Antibody changes at the surface of toxin HicA

This site on toxin HicA presents a mixed chemical problem. Positively charged arginines and lysines lie beside nonpolar side chains and exposed backbone groups, so a binder must accommodate charge, shape and hydrogen bonding together. Nothing here is measured: all structures and outcomes are computed predictions.

Target sequence: MGKREKLLKKILSGQSDYSISFSDLTNLLIFLGFKRRLKGSHNIFTKDGIIERINLQAEGSMAKGYQIKQIRKILTTYKFIINDDNE

Starting antibody Fv: VH: QVQLVQSGAEVKKPGSSVKVSCKASGYTLIYYFLHWVRQAPGQGLEWMGEIDPEWGDIDYNQRFKGRVTITADESTSTAYMELSSLRSEDTAVYYCARGMKDNPWALDIWGQGTLVTVSS VL: DIVMTQTPLSLSVTPGQPASISCRSSQSLVKIDGNTGLHWYLQKPGQSPQLLIYEVSNRASGVPDRFSGSGSGTDFTLKISRVEAEDVGVYYCMQSFDITSTFGQGTKLEIK

The predicted pose of the binder on its target:
């Protein structure tokens, strides 16, 4: 299982919301097929089939807990999983 | 039909405030950014600010020096822009505009505009 | 703030002839995500602005294919392959690169 797949499991588990880097989080979303649009520090992520936007603002090197909770809600609602066979 | 319908024209005195409403219909307000843009008579367009109504994230054009307040009310599908400490140079048509879902800063639907006249 | 400079400020075109409008930014608009925050709007007489082109070259829904956008970095162009009477109005470029979006000063297109 790759770094991004481990991160996805970590987010879905809800156990380390305050120990995730912002760049790792944004790279995971791109890996999951989200399109990214930037304006200043704003990062907007969208994906076909997902009606909600993910709206992240960079405030230092670490993701904030509310950002992780936002993402977990989306990932859970749309049932994102990663196949462990690829590790 | 997707549209943005704004409140009617206003005449204000210098030093007062104005609050313009922008009602979204035909789409769900919180899934799209909303922007405010103004146009002084015979002049070009000036971006005032934007709101993400889903998360409450707001950015303002700093040239207004904190005089602009942008809000949104999901329950009424209505956004608002309040401009305080009005001056004569604030006389303009004020537009609300929706950002595209995938490109929130490309403004694909515009309100009809609201004329605000500031005179003593 | 990023300054957007349009040329010409006024343009008079015979119907059926092409038109070209230039927009130059005071700094590059290419973002780390690979996208370029440059958009074009048309404001017809007495109307609200309408989106024509987003992110340099993508036509908005319902915009005729005689409209095209191109450019990169700091230099951008809107082209109309054959101008029609309904194309009269003021054209604006807009940047969405930094926190404060800014518009060009506008280019008025008239039929000669």
């Amino acid at each position: 299982m790759g770094k991004r797949e481990k991160l996805l499991k970590k987010i879905l588990s809800g156990q380390s919301d305050y120990s995730i880097s912002f760049s790792d989080l944004t790279n995971l979303l791109i890996f999951l097929g989200f399109k990214r649009r930037l304006k200043g520090s704003h990062n907007i992520f969208t994906k076909d089939g997902i009606i909600e936007r993910i709206n992240l603002q960079a405030e230092g090197s670490m993701a904030k807990g509310y950002q992780i909770k936002q993402i977990r809600k989306i990932l859970t609602t749309y049932k994102f999983i990663i196949n462990d066979d690829n590790e | 039909q997707v549209q943005l319908v704004q409140s009617g024209a206003e005449v204000k005195k210098p030093g007062s405030s104005v609050k313009v409403s922008c009602k979204a219909s035909g789409y769900t307000l919180i899934y799209y950014f909303l922007h405010w843009v103004r146009q002084a008579p015979g002049q070009g367009l000036e971006w005032m600010g934007e709101i993400d109504p889903e998360w409450g994230d707001i950015d303002y054009n700093q040239r207004f020096k904190g005089r602009v307040t942008i809000t949104a009310d999901e329950s009424t599908s209505t956004a608002y822009m309040e401009l305080s400490s009005l001056r004569s140079e604030d006389t303009a048509v004020y537009y609300c505009a929706r950002g595209m879902k995938d490109n929130p800063w490309a403004l694909d639907i515009w309100g009809q505009g609201t004329l605000v006249t500031v005179s003593s | 703030d990023i300054v957007m400079t349009q040329t010409p400020l006024s343009l008079s075109v015979t119907p059926g002839q092409p038109a070209s409008i230039s927009c130059r930014s005071s700094q590059s608009l290419v973002k780390i995500d690979g996208n370029t925050g440059l958009h074009w709007y048309l404001q017809k007489p007495g109307q609200s602005p309408q989106l024509l082109i987003y992110e340099v070259s993508n036509r908005a829904s319902g915009v005729p294919d005689r409209f095209s956008g191109s450019g990169s970095g700091t230099d951008f162009t809107l082209k109309i392959s054959r101008v029609e009477a309904e194309d009269v109005g003021v054209y604006y470029c807009m940047q969405s690169f930094d926190i404060t979006s800014t518009f060009g000063q506008g280019t008025k297109l008239e039929i000669k």

Numbering runs sequentially along each chain. Antibody residues are marked heavy or light, and unmarked residues belong to the target. Each candidate is made from, and compared with, the baseline, the best design so far.

Candidate 1. Problem: Which binds more tightly, heavy Tyr32→Phe + light Phe97→Ile or the baseline? Solution: Neither; they are predicted to be equivalent. Heavy 32 only grazes Arg53 with either ring. Light 97 keeps its backbone-to-backbone hydrogen bond with Gly40, which probably explains why its side chain can vary.

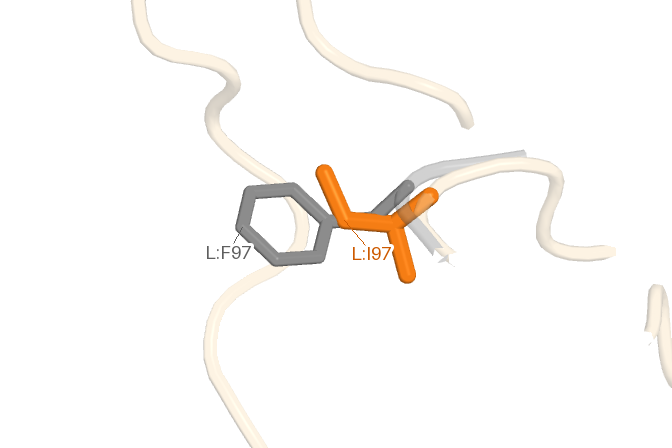
Light Phe97→Ile is shown with the old side chain gray and the new one orange; target residues, blue in other close-ups, are too distant to draw. Only one of the repeated predictions is pictured each time, with dashes for its possible hydrogen bonds; the description keeps to bonds found in a majority of the models.

Candidate 2. Problem: Does heavy Asp59→Leu + light Glu55→Lys lose or gain affinity? Solution: It loses predicted affinity. In the baseline, heavy Asp59 hydrogen-bonds to His42 and light Glu55 forms a salt bridge with Arg37. The candidate cannot be placed reliably, but leucine's side chain cannot hydrogen-bond, and lysine may repel the arginine.

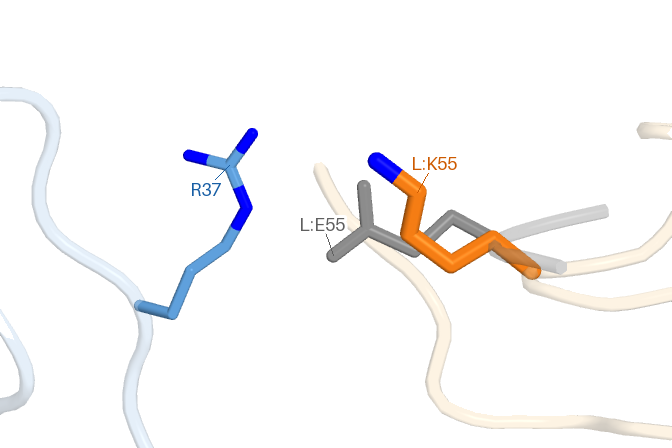
Light Glu55→Lys is shown beside target Arg37.

Candidate 3. Problem: Does light Glu55→Asn + light Phe97→Tyr undermine what the baseline does well? Solution: No, it is predicted to keep pace. The Arg37 salt bridge disappears, as does heavy Trp55's hydrogen bond to Gln70, while the Gly40 bond persists and light Ser96 gains contact with Lys39. That salt bridge appears dispensable.

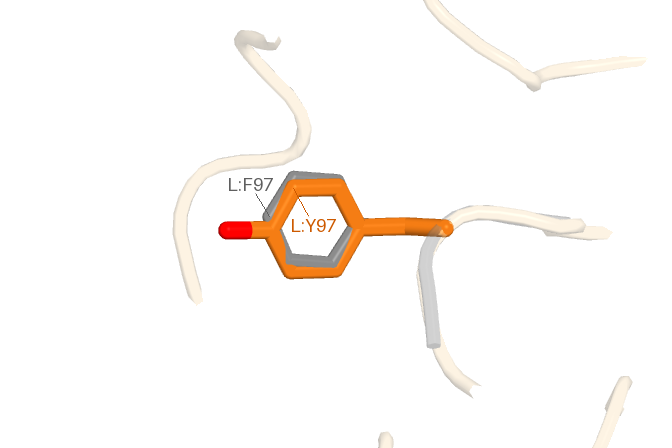
Light Phe97→Tyr is shown with no target residue near enough to draw.

Candidate 4. Problem: Does heavy Glu54→Asp + heavy Asp102→Glu compromise binding? Solution: No, predicted binding matches the baseline. Heavy 54 stays peripheral. In CDR-H3, heavy 102 loses its hydrogen bond to Thr46 but still pairs with Lys35 and lies near the like-charged Asp48. Keeping both negative charges may explain the tie.

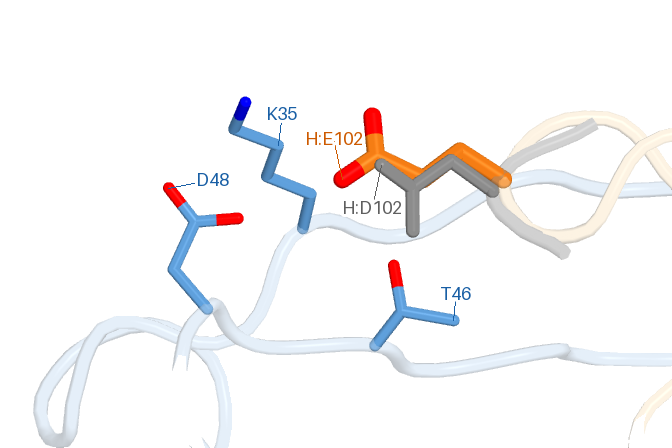
Heavy Asp102→Glu is shown with target Lys35, Thr46 and Asp48.

Candidate 5. Problem: Does heavy Phe33→Val + heavy Glu54→Leu improve complementarity? Solution: Yes, predicted binding improves, and both changes enter the baseline. Heavy Val33 gives up contact with Ile44 but keeps Arg53. In CDR-H2, heavy Leu54 rests against Glu52, which the glutamate only brushed, plausibly replacing repulsion with packing. Heavy Trp55 also trades its Gln70 hydrogen bond for contact with Ile54. Neither change is tested alone.

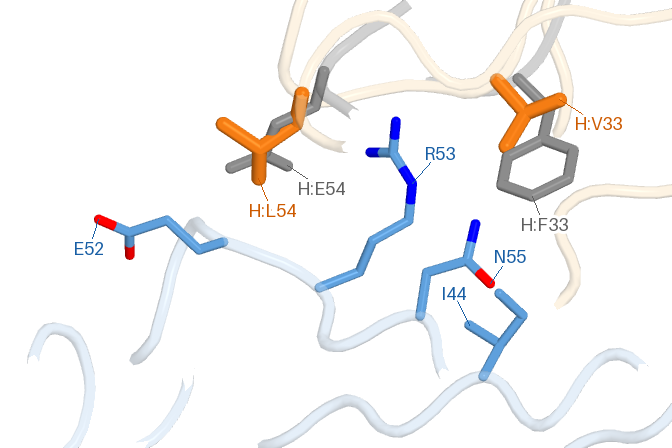
Heavy Phe33→Val + heavy Glu54→Leu is shown with target Ile44, Glu52, Arg53 and Asn55.

Candidate 6. Problem: Can heavy Pro53→Leu + heavy Leu54→Thr + light Asp33→Trp + light Asp98→Asn out-bind the baseline? Solution: No, it is predicted to fall short. Packing between heavy 54 and Glu52 is lost, along with that between heavy Val33 and Arg53. Light 31 and light 33 both stop hydrogen-bonding to the Leu38 backbone. Heavy 53 and light 98 have little contact to lose, although replacing proline could reshape CDR-H2.

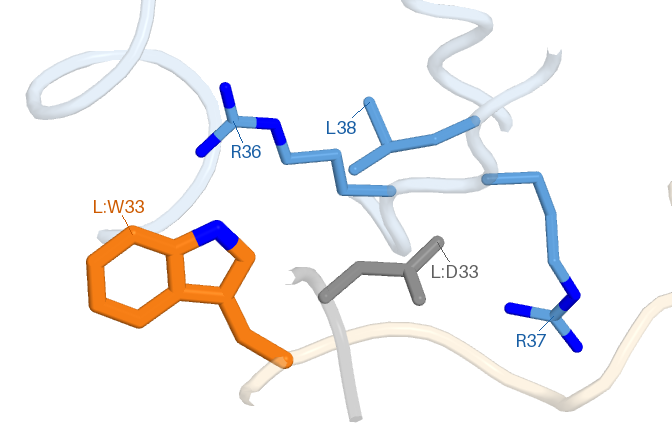
Light Asp33→Trp is shown with target Arg36, Arg37 and Leu38.

Candidate 7. Problem: Compare light Asn35→Tyr + light Glu55→Gln with the baseline: which binds more tightly? Solution: Neither, according to the prediction. Light Tyr35 lies against Arg37 as the asparagine did, while light Gln55 gives up the salt bridge. As in candidate 3, a neutral amide seems acceptable there.

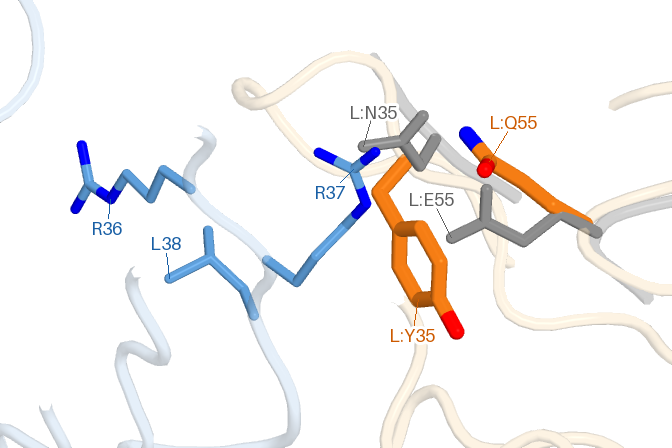
Light Asn35→Tyr + light Glu55→Gln is shown with target Arg36, Arg37 and Leu38.

Candidate 8. Problem: Does affinity rise or fall with heavy Asp52→Thr + heavy Trp55→Tyr + light Lys31→Phe + light Asn35→Leu? Solution: Predicted affinity falls sharply. In the baseline, heavy Asp52 pairs with Arg53 and hydrogen-bonds to Asn55, while heavy Trp55 bonds to the Arg53 backbone and covers Ile54, Asn55 and Gln70. The two light residues contact Leu38 and Arg37. Disrupting the CDR-H2 cluster is a plausible cause, but no dependable structure emerges to confirm it.

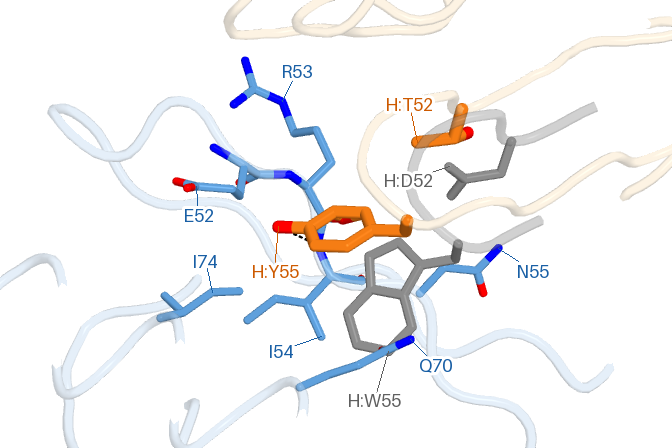
Heavy Asp52→Thr + heavy Trp55→Tyr is shown with target residues including Arg53, Ile54, Asn55 and Gln70.

Candidate 9. Problem: Does heavy Val33→Ile + light Asp98→Met undermine the baseline's strengths? Solution: No, its computed binding keeps pace. Either branched side chain at heavy 33 leans on Arg53, and light 98 remains at the fringe of Lys39 and Gly40. Heavy Trp55 regains its Gln70 hydrogen bond while losing contact with Ile54.

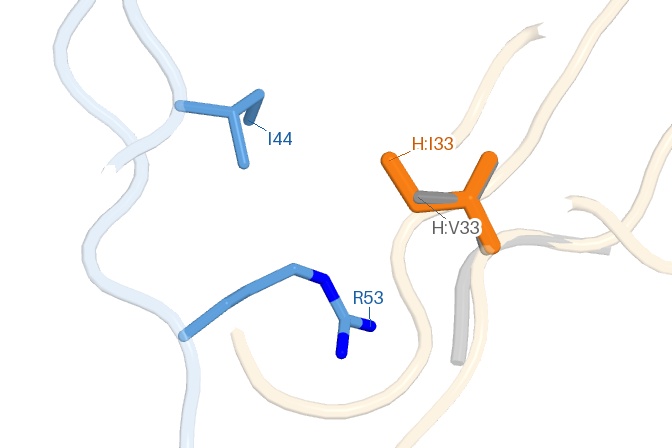
Heavy Val33→Ile is shown with target Ile44 and Arg53.

Candidate 10. Problem: Does heavy Leu54→Asp + light Lys31→Pro compromise binding? Solution: No, it is predicted to match the baseline. Yet heavy 54 no longer packs against Glu52, light 31 and light 33 lose their hydrogen bonds to Leu38, and light Ile99 leaves Gly40. The contacts do not explain the tie, which cautions against crediting heavy Leu54 alone for candidate 5.

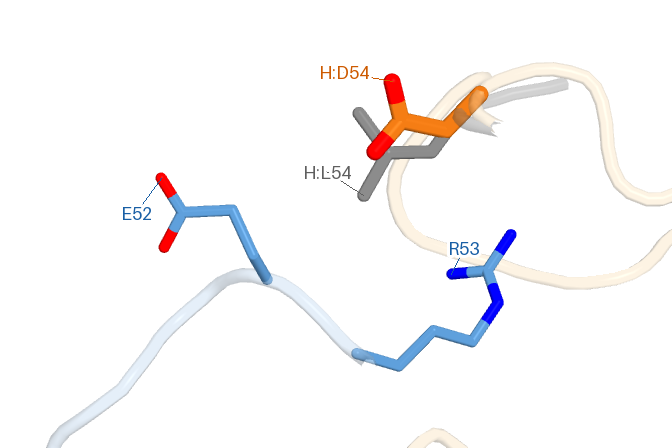
Heavy Leu54→Asp is shown with target Glu52 and Arg53.

Candidate 11. Problem: Does heavy Trp55→His + heavy Asp57→Tyr + light Lys31→Tyr + light Asp33→Gln improve the fit? Solution: No, predicted binding worsens greatly. The changes replace heavy Trp55's broad ring, the heavy Asp57 carboxylate that bonds to His42 and Asn55, and both CDR-L1 partners of the Leu38 backbone. The new contacts are uncertain, but candidate 10 tolerates losing the Leu38 bonds, so suspicion leans toward CDR-H2.

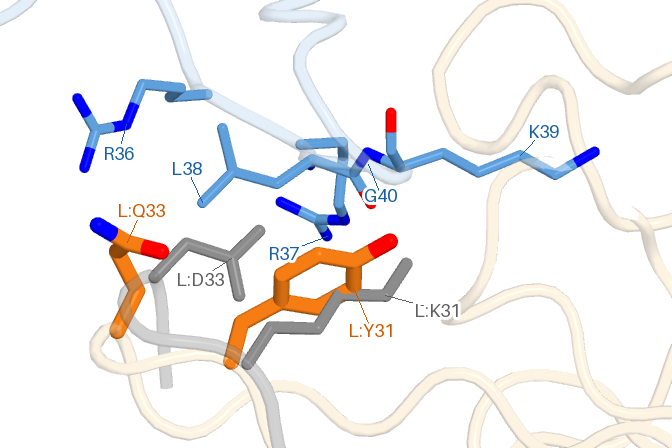
Light Lys31→Tyr + light Asp33→Gln is overlaid on the earlier design's pose, with target Arg36 through Gly40.

Candidate 12. Problem: Can heavy Glu50→Ser + heavy Lys101→Tyr out-bind the baseline? Solution: No, its modelled binding is weaker. Heavy Tyr101 keeps the contacts with Ile50 and Ile51 and adds Thr46 and Arg53, but heavy Ser50 abandons the Lys39 salt bridge. That loss may outweigh the added packing, though heavy Val33 also leaves Arg53 and heavy Asp102 loses its Thr46 bond.

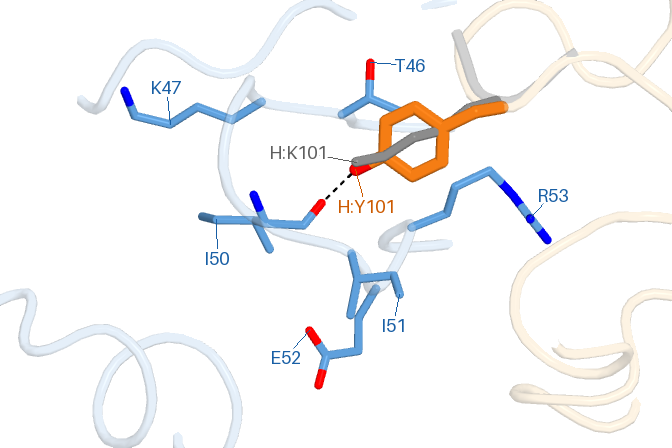
Heavy Lys101→Tyr is shown with target residues including Thr46, Ile50, Ile51 and Arg53.

Candidate 13. Problem: Which binds more tightly, heavy Tyr31→Met + heavy Glu50→Trp + heavy Asp59→Asn + light Ser101→Asp or the baseline? Solution: The baseline, by a wide predicted margin. There, heavy Tyr31 covers Ile51 and Glu52, heavy Asp59 bonds to His42, and heavy Glu50 and light Ser101 hold Lys39. The candidate has no trustworthy placement, but a bulky tryptophan replacing the lysine's charge partner may contribute, echoing candidate 12.

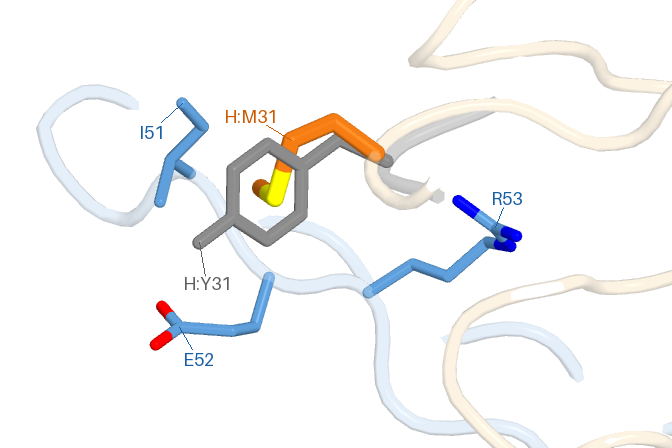
Heavy Tyr31→Met is overlaid on the earlier design's pose, with target Ile51, Glu52 and Arg53.

Candidate 14. Problem: Does heavy Val33→Asp + heavy Asp102→Leu + light Glu55→Tyr + light Ser101→Glu lose or gain affinity? Solution: It is predicted to lose affinity. New salt bridges join heavy Asp33 to Arg53 and light Glu101 to Lys39, while the Arg37 bridge, the Thr46 hydrogen bond and light Lys31's bond to Leu38 disappear. Arg53 and Lys39 already have acidic partners, so extra carboxylates may not repay the cost of shedding water.

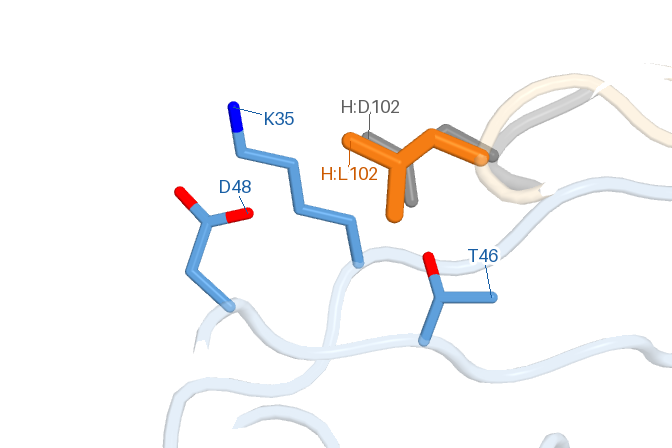
Heavy Asp102→Leu is shown with target Lys35, Thr46 and Asp48.

Candidate 15. Problem: Does heavy Val33→Ile + light Asp33→Tyr improve complementarity? Solution: Yes, in that computed binding improves, and this becomes the baseline. Heavy Ile33 still rests on Arg53, but light Tyr33 hardly reaches Leu38, both hydrogen bonds to that residue's backbone vanish, and light Ile99 leaves Gly40. These contacts do not account for the gain.

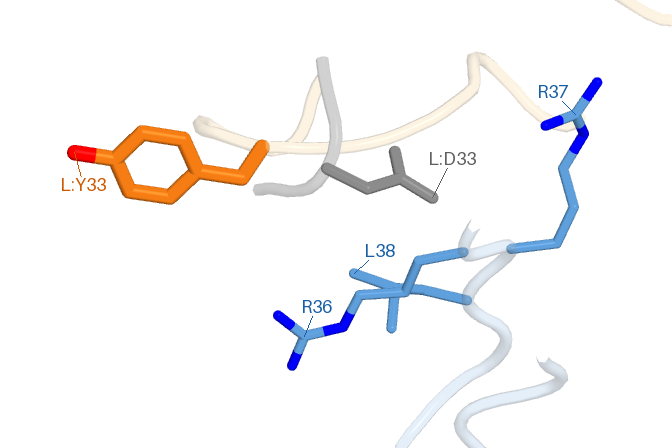
Light Asp33→Tyr is shown with target Arg36, Arg37 and Leu38.

Candidate 16. Problem: Can heavy Ile30→Val + heavy Trp55→Arg out-bind the baseline? Solution: No, it is expected to fall short. Heavy 30 keeps its backbone bond to Arg53. Heavy Arg55 bonds to the backbone of Asn55 instead of Arg53 and loses the tryptophan's packing against Ile54 and Gln70. A flexible cation probably substitutes poorly for a broad ring on this basic surface.

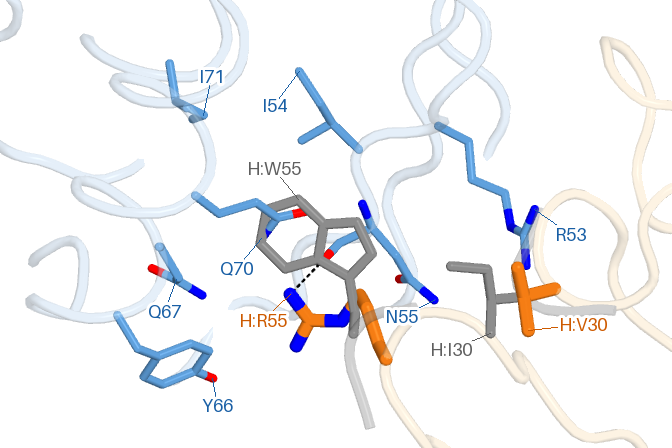
Heavy Ile30→Val + heavy Trp55→Arg is shown with target residues including Arg53, Ile54, Asn55 and Gln70.

Candidate 17. Problem: Does heavy Lys101→Gln + light Lys31→Asp + light Tyr33→Asp + light Phe97→Tyr undermine the baseline's strengths? Solution: No, it is predicted to build on them, and all four changes carry forward. The restored light Asp33 now forms a salt bridge with Arg36, whose backbone gains a hydrogen bond from light Asn35. Light Asp31 still touches Leu38, and light Tyr97 keeps the Gly40 bond. Heavy Gln101 bonds to the backbone of Ile50 as well as Ile51, while heavy Asp102 loses both its Thr46 bond and its closeness to Asp48. Removing two lysines plausibly suits the positive target, though no change is isolated.

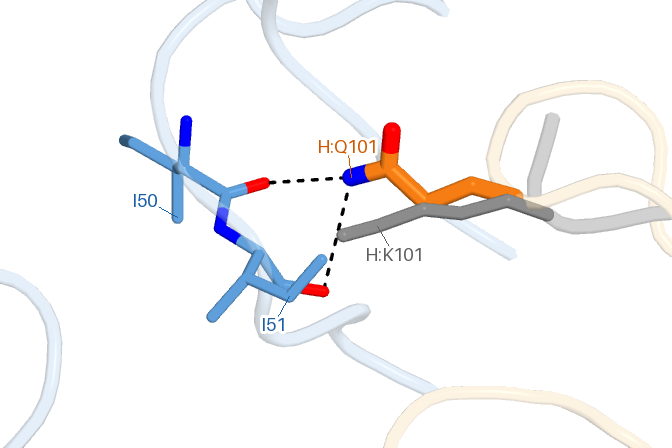
Heavy Lys101→Gln is shown with target Ile50 and Ile51.

Candidate 18. Problem: Does heavy Ile33→Val + heavy Trp105→Phe compromise binding? Solution: No, the prediction is a tie, so the baseline stands. Heavy Val33 maintains contact with Arg53. The smaller ring at heavy 105 loses Arg37 and Leu38 but keeps Lys39 and Ile44, suggesting that this part of its footprint suffices.

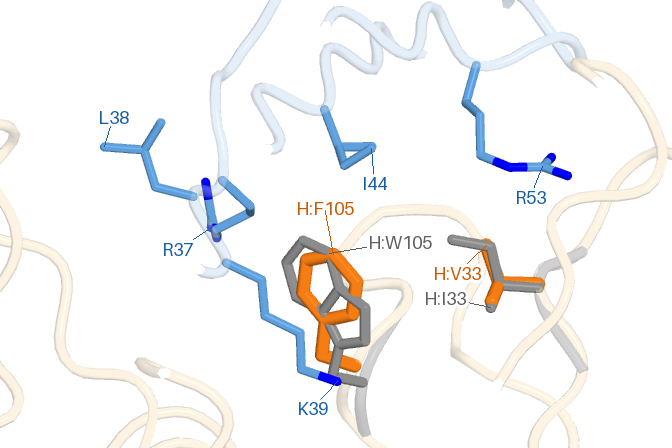
Heavy Ile33→Val + heavy Trp105→Phe is shown with target Arg37, Leu38, Lys39, Ile44 and Arg53.

The best design overall is candidate 17: VH: QVQLVQSGAEVKKPGSSVKVSCKASGYTLIYYILHWVRQAPGQGLEWMGEIDPLWGDIDYNQRFKGRVTITADESTSTAYMELSSLRSEDTAVYYCARGMQDNPWALDIWGQGTLVTVSS VL: DIVMTQTPLSLSVTPGQPASISCRSSQSLVDIDGNTGLHWYLQKPGQSPQLLIYEVSNRASGVPDRFSGSGSGTDFTLKISRVEAEDVGVYYCMQSYDITSTFGQGTKLEIK

It differs from the start by heavy Phe33→Ile + heavy Glu54→Leu + heavy Lys101→Gln + light Lys31→Asp + light Phe97→Tyr. Its predicted binding is far better than the starting design's, and its interface is modelled with moderate confidence.

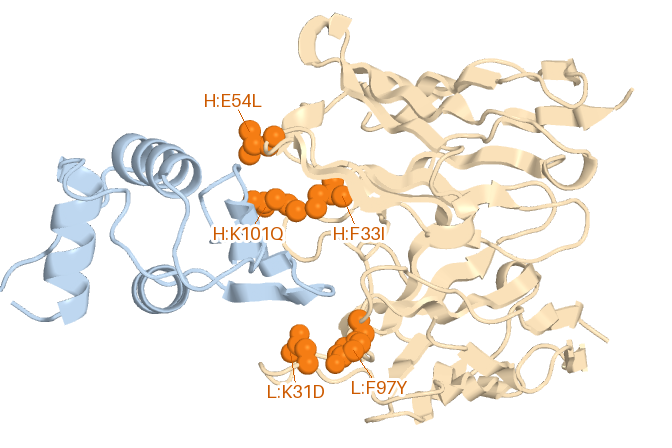
The whole final complex shows the target in pale blue, the binder in pale orange and side chains differing from the start as orange spheres.

Against HicA, the predictions favor an interface built around CDR-H2: acids at heavy 50 for Lys39, heavy 52 for Arg53, and heavy 57 and heavy 59 for Asn55 and His42, with tryptophan at heavy 55 spanning Ile54, Asn55 and Gln70. Every candidate that alters this group fares worse, although always with other changes present.

Around that core, they favor a branched nonpolar residue at heavy 33 against Arg53 and an aromatic ring at heavy 105 over Lys39 and Ile44. The best design also places leucine at heavy 54 beside Glu52, a neutral hydrogen-bond donor at heavy 101, and acids at light 31 and light 33 near Leu38 and Arg36. Light 97 binds through its backbone and tolerates variety, while light 55 accepts neutral amides.

The predictions argue against adding positive charge near the target's arginines, crowding acids around charges that are already paired, and assuming that more contacts mean tighter binding.